# Nanobody variants against Giardia nuclear transport factor 2

The target is nuclear transport factor 2 from Giardia intestinalis.

Target sequence: MDPNSLASSFVQHYYSNFCNQATRANVLSLYSPTAQMIFNGTHCRGIEAIQQQLERMSFKTVNIPNPTISAMDLGGRYLVKVSGLLSIDDSNQPIGFAHVFVLGSNNGSFYIEGEIFSFAIN

Starting nanobody (VHH), numbered sequentially along the chain: QVQLVESGGGVVQPGRSLRLSCAASGFTFSYYRMGWYRQAPGKQRELVASIVGNDAALNYADSVKGRFTISRDNSKNTMYLQMNSLKPEDTAVYYCARLLPQFGPGGPNADYWGQGTQVTVSS

Structure prediction before any mutation:
Amino acid sequence: MDPNSLASSFVQHYYSNFCNQATRANVLSLYSPTAQMIFNGTHCRGIEAIQQQLERMSFKTVNIPNPTISAMDLGGRYLVKVSGLLSIDDSNQPIGFAHVFVLGSNNGSFYIEGEIFSFAIN
Amino acid sequence: QVQLVESGGGVVQPGRSLRLSCAASGFTFSYYRMGWYRQAPGKQRELVASIVGNDAALNYADSVKGRFTISRDNSKNTMYLQMNSLKPEDTAVYYCARLLPQFGPGGPNADYWGQGTQVTVSS
């Protein structure tokens, strides 16, 4: 599969769930049992810790209008980088961010092995 | 050794309730997405619902929405299916499954299955 097509499809799916608090937990089905998440420097390992981190996110909506998506095929794993501006809730003050995934594959299915999310703070 | 053992099946009248349990052992239960499947006679096995983390219920089949509730207790290594307002078409063998993480076409894949528990809804 073309890495850019995979990355675009994955990112669209991830954000369609992540960006609303009511559906955010749906992304949990995408993580491997041993997946790691780093969210603004906080390290979460495994599904229970990742769920707790998602639940600590108090924002109800996230809007990411024009993400820049880059992808690299690393021999059956895929590095996916998303960057751009996001707006939280009803804020009109966009925040820069970077969001990186390492996707594993098995028999044509893909899943998150690792993830780093950071707000771009000066 | 991974083991999944279902219980709670039986014969009930339409409109009644049953609660299925799946006792899990041989792996770190809380790390895995789990699912309930069912297979009616002459039909293919279908996903009824899945659950991930502590309480993230996913993938309810349209035919069971509003009637069935999936849950889990990670401290007891047990998954549950509360089945309310049972109908004759719910008659099937119900299977517990451990699910693989997945993004892509098709439904989730299971790597381990229980032996199944029979649910029969008839007057």

All structures and outcomes here are computed predictions, with no experimental measurement behind them.

## CDR1 and CDR3 around target Pro33

The first step is Tyr31Trp in the binder's CDR1, where the tyrosine rests against target Pro33 in a loop. The substitution is predicted to be harmful, so the starting sequence remains the working design. The variant cannot be placed reliably on the target, which leaves no new contacts to read. The larger indole ring may be hard to accommodate beside this loop.

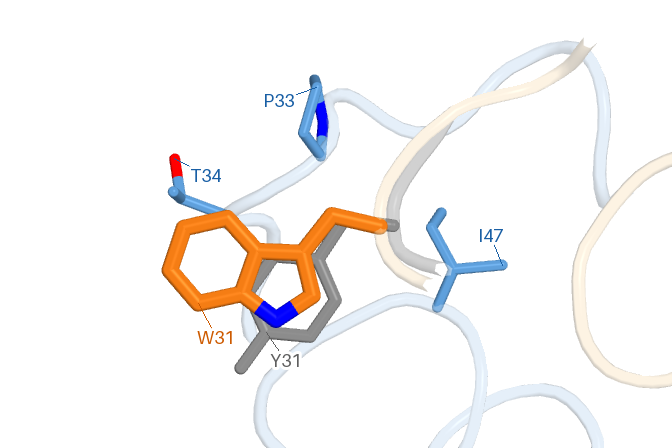
Tyr31Trp is shown with target Pro33, Thr34 and Ile47, the old side chain in gray, the new one in orange and the target's residues in blue. Throughout, dashed lines are the polar contacts of just the one model drawn; the text goes by what most predictions agree on, which may be fewer bonds.

Pro101Asn changes a CDR3 proline that nestles against target Tyr31, Ser32, Pro33 and Tyr111. This is also predicted to be harmful, and the proline stays. No dependable binding geometry emerges. Proline offers a compact nonpolar ring and restricts its own backbone, and the more flexible, polar asparagine probably replaces neither property.

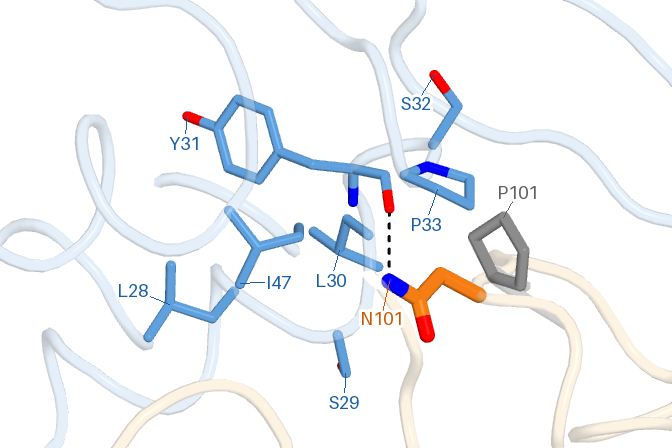
Pro101Asn appears beside the target stretch from Leu28 to Pro33, along with Ile47.

Pro101Asp puts an acid in place of the same ring, facing the target's Tyr31 to Pro33 loop. The predicted effect is harmful, and the substitution is dropped. How the variant would sit is uncertain. Besides losing the ring, it might have to strip water from a carboxylate with no positive partner to compensate.

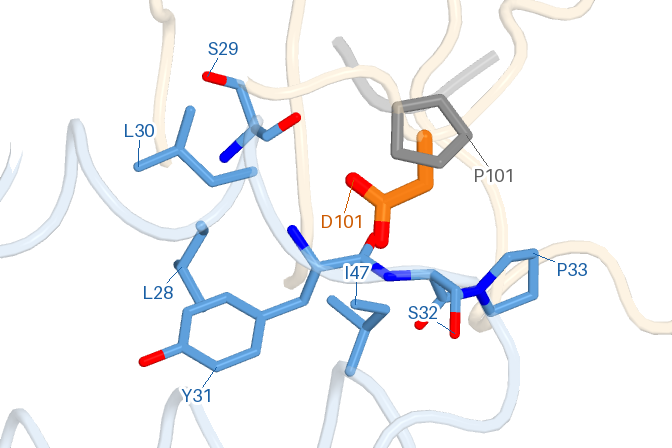
Pro101Asp is laid onto the earlier design's pose, with target Leu28 to Pro33 and Ile47.

## CDR2 and CDR3 along the target's helices and loops

Asn54Ser + Ala57Leu alters CDR2. Binder Asn54 has a backbone hydrogen bond with Gln51 on a target helix, while binder Ala57 has no consistent partner. Together they are predicted to be harmful, and neither is kept. The modelled complex is too uncertain to explain why, and the cost could come from either substitution or both.

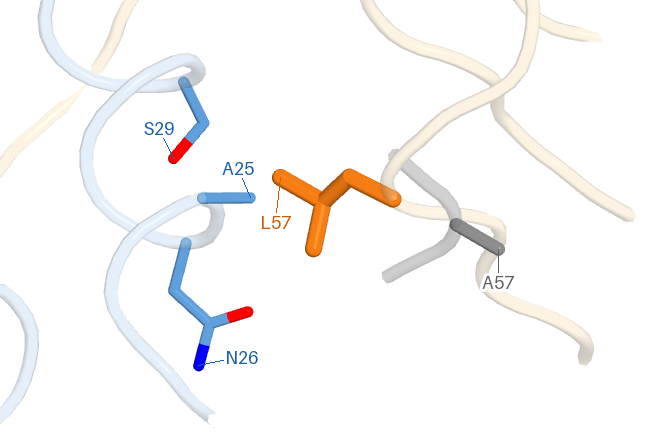
The Ala57Leu part of the pair is drawn with target Ala25, Asn26 and Ser29.

Asn109Arg lengthens a CDR3 residue that only grazes the target's Ser109, on a strand. It is predicted to be helpful and enters the working design. The arginine forms hydrogen bonds to target Ser109 and to the backbone of target Asn106. Its long side chain, tipped with hydrogen-bond donors, seems to span a gap that asparagine cannot.

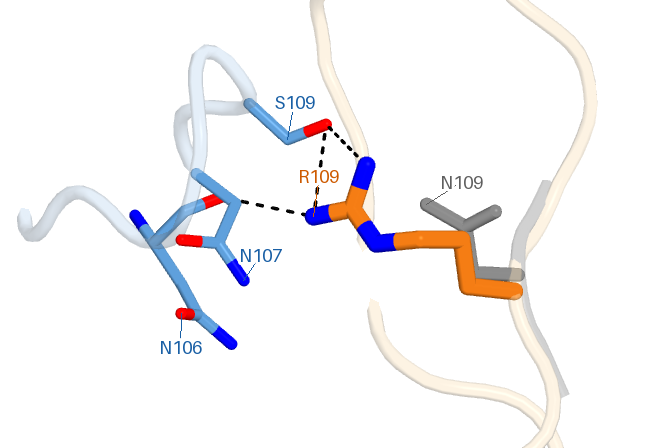
Asn109Arg is shown with target Asn106, Asn107 and Ser109.

With arginine in place, Pro101Glu revisits the binder proline that lies against target Tyr31, Ser32, Pro33 and Tyr111. This step is predicted to be very harmful and is set aside. It yields no trustworthy pose. Glutamate, aspartate and neutral asparagine all fall behind proline, so charge alone is an unlikely explanation, whereas loss of the ring's fit or stiffness is consistent with each.

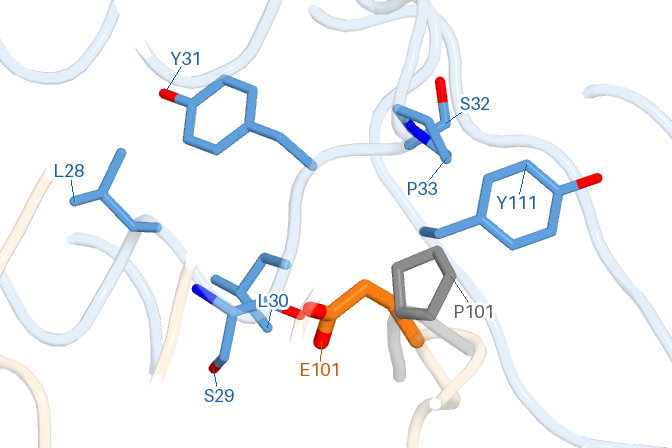
Pro101Glu is overlaid on the earlier design's pose, near target Leu28 to Pro33 and Tyr111.

## CDR1 and CDR2 beside target Ala25 to Pro33

Val52Leu enlarges a CDR2 side chain that touches Leu28 and Ser29 on a target helix. The prediction is that it is very harmful, so valine remains. The variant has no well-defined placement. Leucine is longer and branches farther from the backbone, a shape that may not fit the space against this helix.

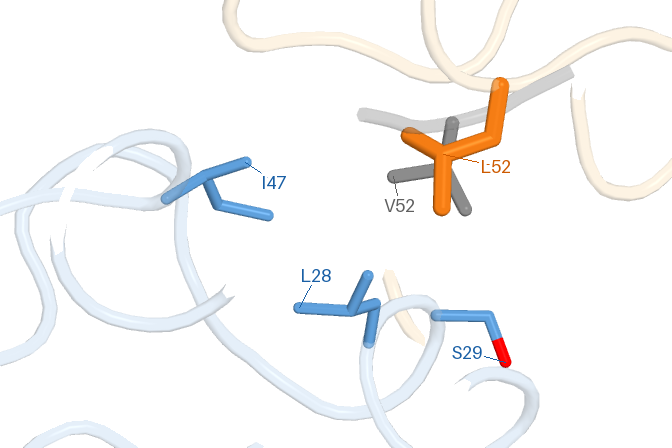
Val52Leu is seen with target Leu28, Ser29 and Ile47.

Tyr31Ala removes the CDR1 ring, which in the working design contacts target Pro33 and Gly46. This is predicted to be very helpful, and alanine is carried forward. The small side chain still reaches Pro33. Elsewhere, binder Leu58 settles against target Asn26, and binder Asp55 gains a hydrogen bond to target Gln51 while approaching the like-charged target Glu55. Taken with the tryptophan result, this suggests that bulk at binder position 31 hinders the seating of the neighbouring CDR2.

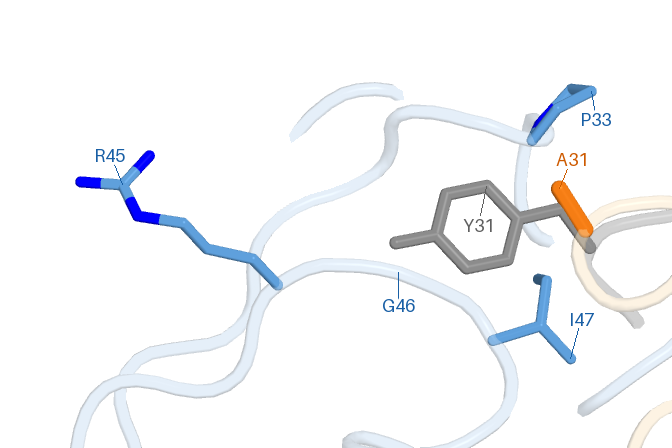
Tyr31Ala is shown among target Pro33, Arg45, Gly46 and Ile47.

Val52Leu now comes on the Ala31 background, where the binder's valine leans on target Leu28. Once more it is predicted to be very harmful and is not retained. The pose is again unresolved. Whatever room the smaller CDR1 residue provides, it apparently does not help leucine fit here.

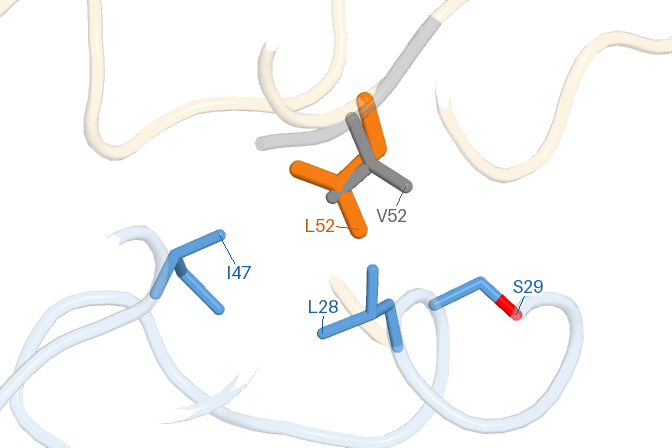
Val52Leu on the Ala31 background is drawn with target Leu28, Ser29 and Ile47.

Ala56Val adds branching to a CDR2 residue that only brushes target Ala25, Leu28 and Gln51. Predicted to be helpful, it joins the working design. Valine makes firmer contact with target Ala25, and the hydrogen bond from binder Arg109 to target Ser109 reappears. Binder Asp55 loses both its bond to target Gln51 and its closeness to Glu55, while the binder's framework Asn74 loses a hydrogen bond to target Glu48. Better nonpolar filling is a plausible cause, though these other shifts may contribute.

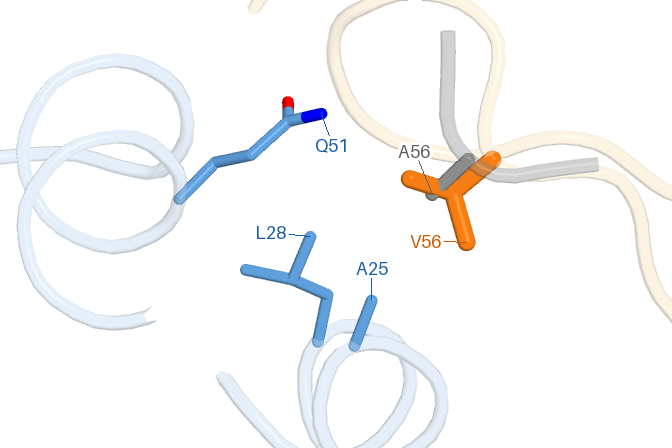
Ala56Val appears with target Ala25, Leu28 and Gln51.

## Contacts at target Asn106 and Leu28

Leu100Phe introduces a ring in CDR3, where leucine makes only glancing contact with target Asn106. The change is predicted to be harmless but brings no gain, and the working design keeps leucine. Phenylalanine engages Asn106 just as lightly, which may explain the indifference. Binder Val52 picks up target Ser29, and binder Asp55 again bonds to target Gln51 close to Glu55, with no evident net benefit.

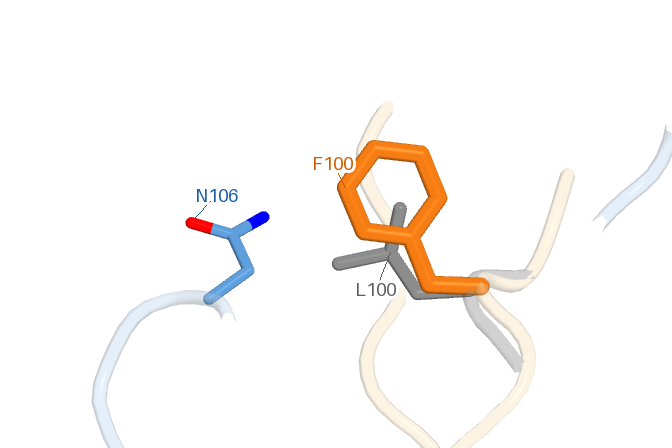
Leu100Phe is shown next to target Asn106.

Val52Lys swaps the CDR2 valine on target Leu28 for a long, positively charged side chain. The step is predicted to be very harmful and is discarded. No reliable arrangement of the complex results. As with leucine, extra length and the loss of branching near the backbone may spoil the fit, and lysine also brings a charge to a nonpolar contact.

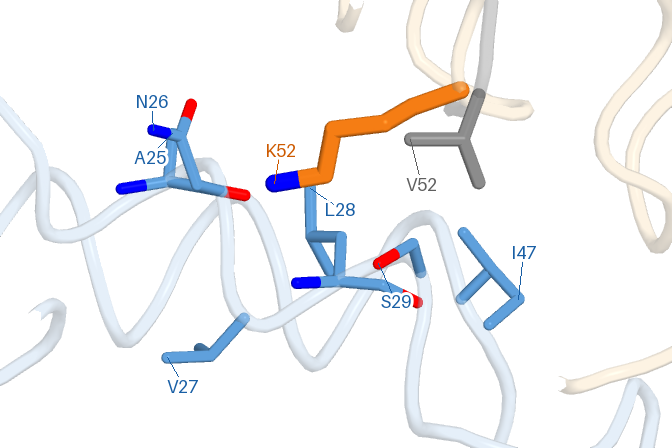
Val52Lys is superimposed on the earlier design's pose, with target Ala25 to Ser29 and Ile47.

## Hydrogen bonds and packing from target Ala25 to Gln51

Asn54Thr + Gln102Ser spans two binder loops. In CDR2, Asn54 has its backbone hydrogen bond with target Gln51, and in CDR3, Gln102 pairs backbone to backbone with target Ser29. The combination is predicted to be helpful, and both substitutions are adopted.

Thr54 keeps the backbone bond, adds a further hydrogen bond to target Gln51 and rests against target Glu48. Ser102 preserves the link to target Ser29. Binder Asn74 regains its bond to target Glu48, and binder Asp55 regains its bond to Gln51, again near target Glu55. The new contacts make threonine a tempting explanation, but neither substitution is tested alone, so the credit belongs to the pair.

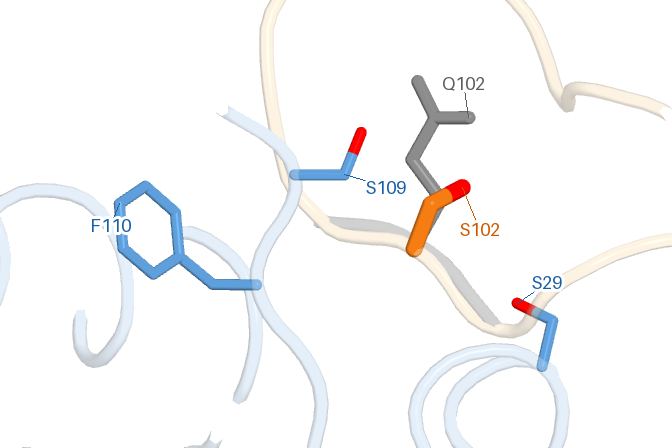
The Gln102Ser part of the pair is shown with target Ser29, Ser109 and Phe110.

Tyr32Trp enlarges a CDR1 aromatic residue lying on target Pro33. Its predicted effect is neutral, so tyrosine stays. Tryptophan maintains the Pro33 contact, while binder Ser30 loses touch with target Glu48. Either ring appears able to cover the proline, with no advantage to the larger one.

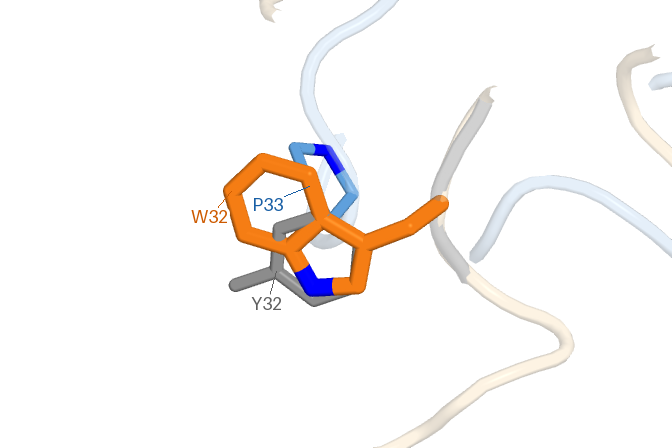
Tyr32Trp is drawn with target Pro33.

Val52Ile adds a carbon to the binder valine that meets target Leu28. This is predicted to be harmless, though no improvement, and the working design is unchanged. Isoleucine holds the Leu28 contact and also reaches target Ile47. Unlike leucine and lysine, it shares valine's branch at the beta carbon, suggesting that shape near the backbone matters more than hydrophobicity alone.

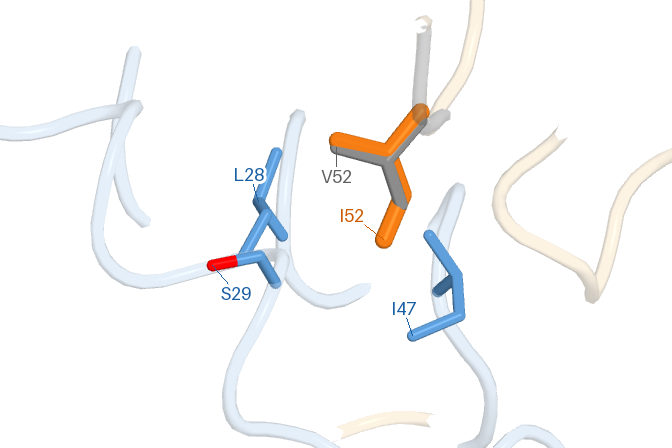
Val52Ile appears with target Leu28, Ser29 and Ile47.

Val56Asn places an amide where the CDR2 valine sits against target Ala25 and Leu28. The substitution is predicted to be harmful, and valine is retained. Asparagine still touches Ala25 and forms a hydrogen bond to its backbone, but the Leu28 contact disappears. The new bond probably does not repay the lost nonpolar contact and the cost of taking an amide out of water.

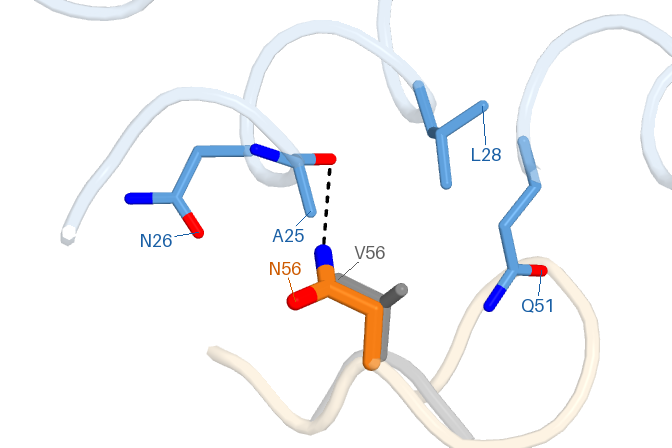
Val56Asn is shown with target Ala25, Asn26, Leu28 and Gln51.

## The whole interface

The best design of the series carries Tyr31Ala + Asn54Thr + Ala56Val + Gln102Ser + Asn109Arg. It is predicted to be far better than the start, and its interface is modelled with confidence.

Final sequence: QVQLVESGGGVVQPGRSLRLSCAASGFTFSAYRMGWYRQAPGKQRELVASIVGTDVALNYADSVKGRFTISRDNSKNTMYLQMNSLKPEDTAVYYCARLLPSFGPGGPRADYWGQGTQVTVSS

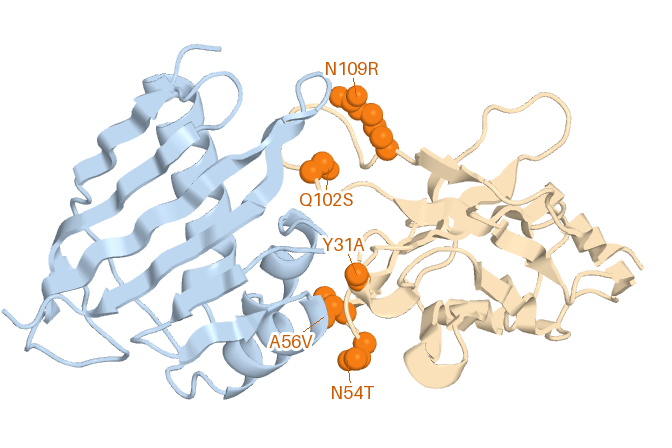
The whole final complex is shown with the target in pale blue, the binder in pale orange and the side chains that differ from the start as orange spheres.

Around target Pro33, the predictions favor a binder with a small residue at 31, an aromatic ring at 32 and proline at 101. Along target Ala25 to Leu28, they favor compact, beta-branched nonpolar side chains: valine or isoleucine at binder position 52, and valine at 56.

For polar contacts, they favor binder Thr54 at target Glu48 and Gln51, in combination with binder Ser102 at target Ser29. They also favor a long hydrogen-bond donor at binder position 109, where arginine reaches the backbone of target Asn107 in the final model. Binder Phe103 lies against target Ser9, Phe10, His13 and Phe110 and pairs with the Phe110 backbone. It looks central to the interface, although no step tests it.

The choices to avoid, on these predictions, are large rings at binder position 31, leucine or lysine at 52, asparagine at 56, and asparagine or an acid in place of Pro101.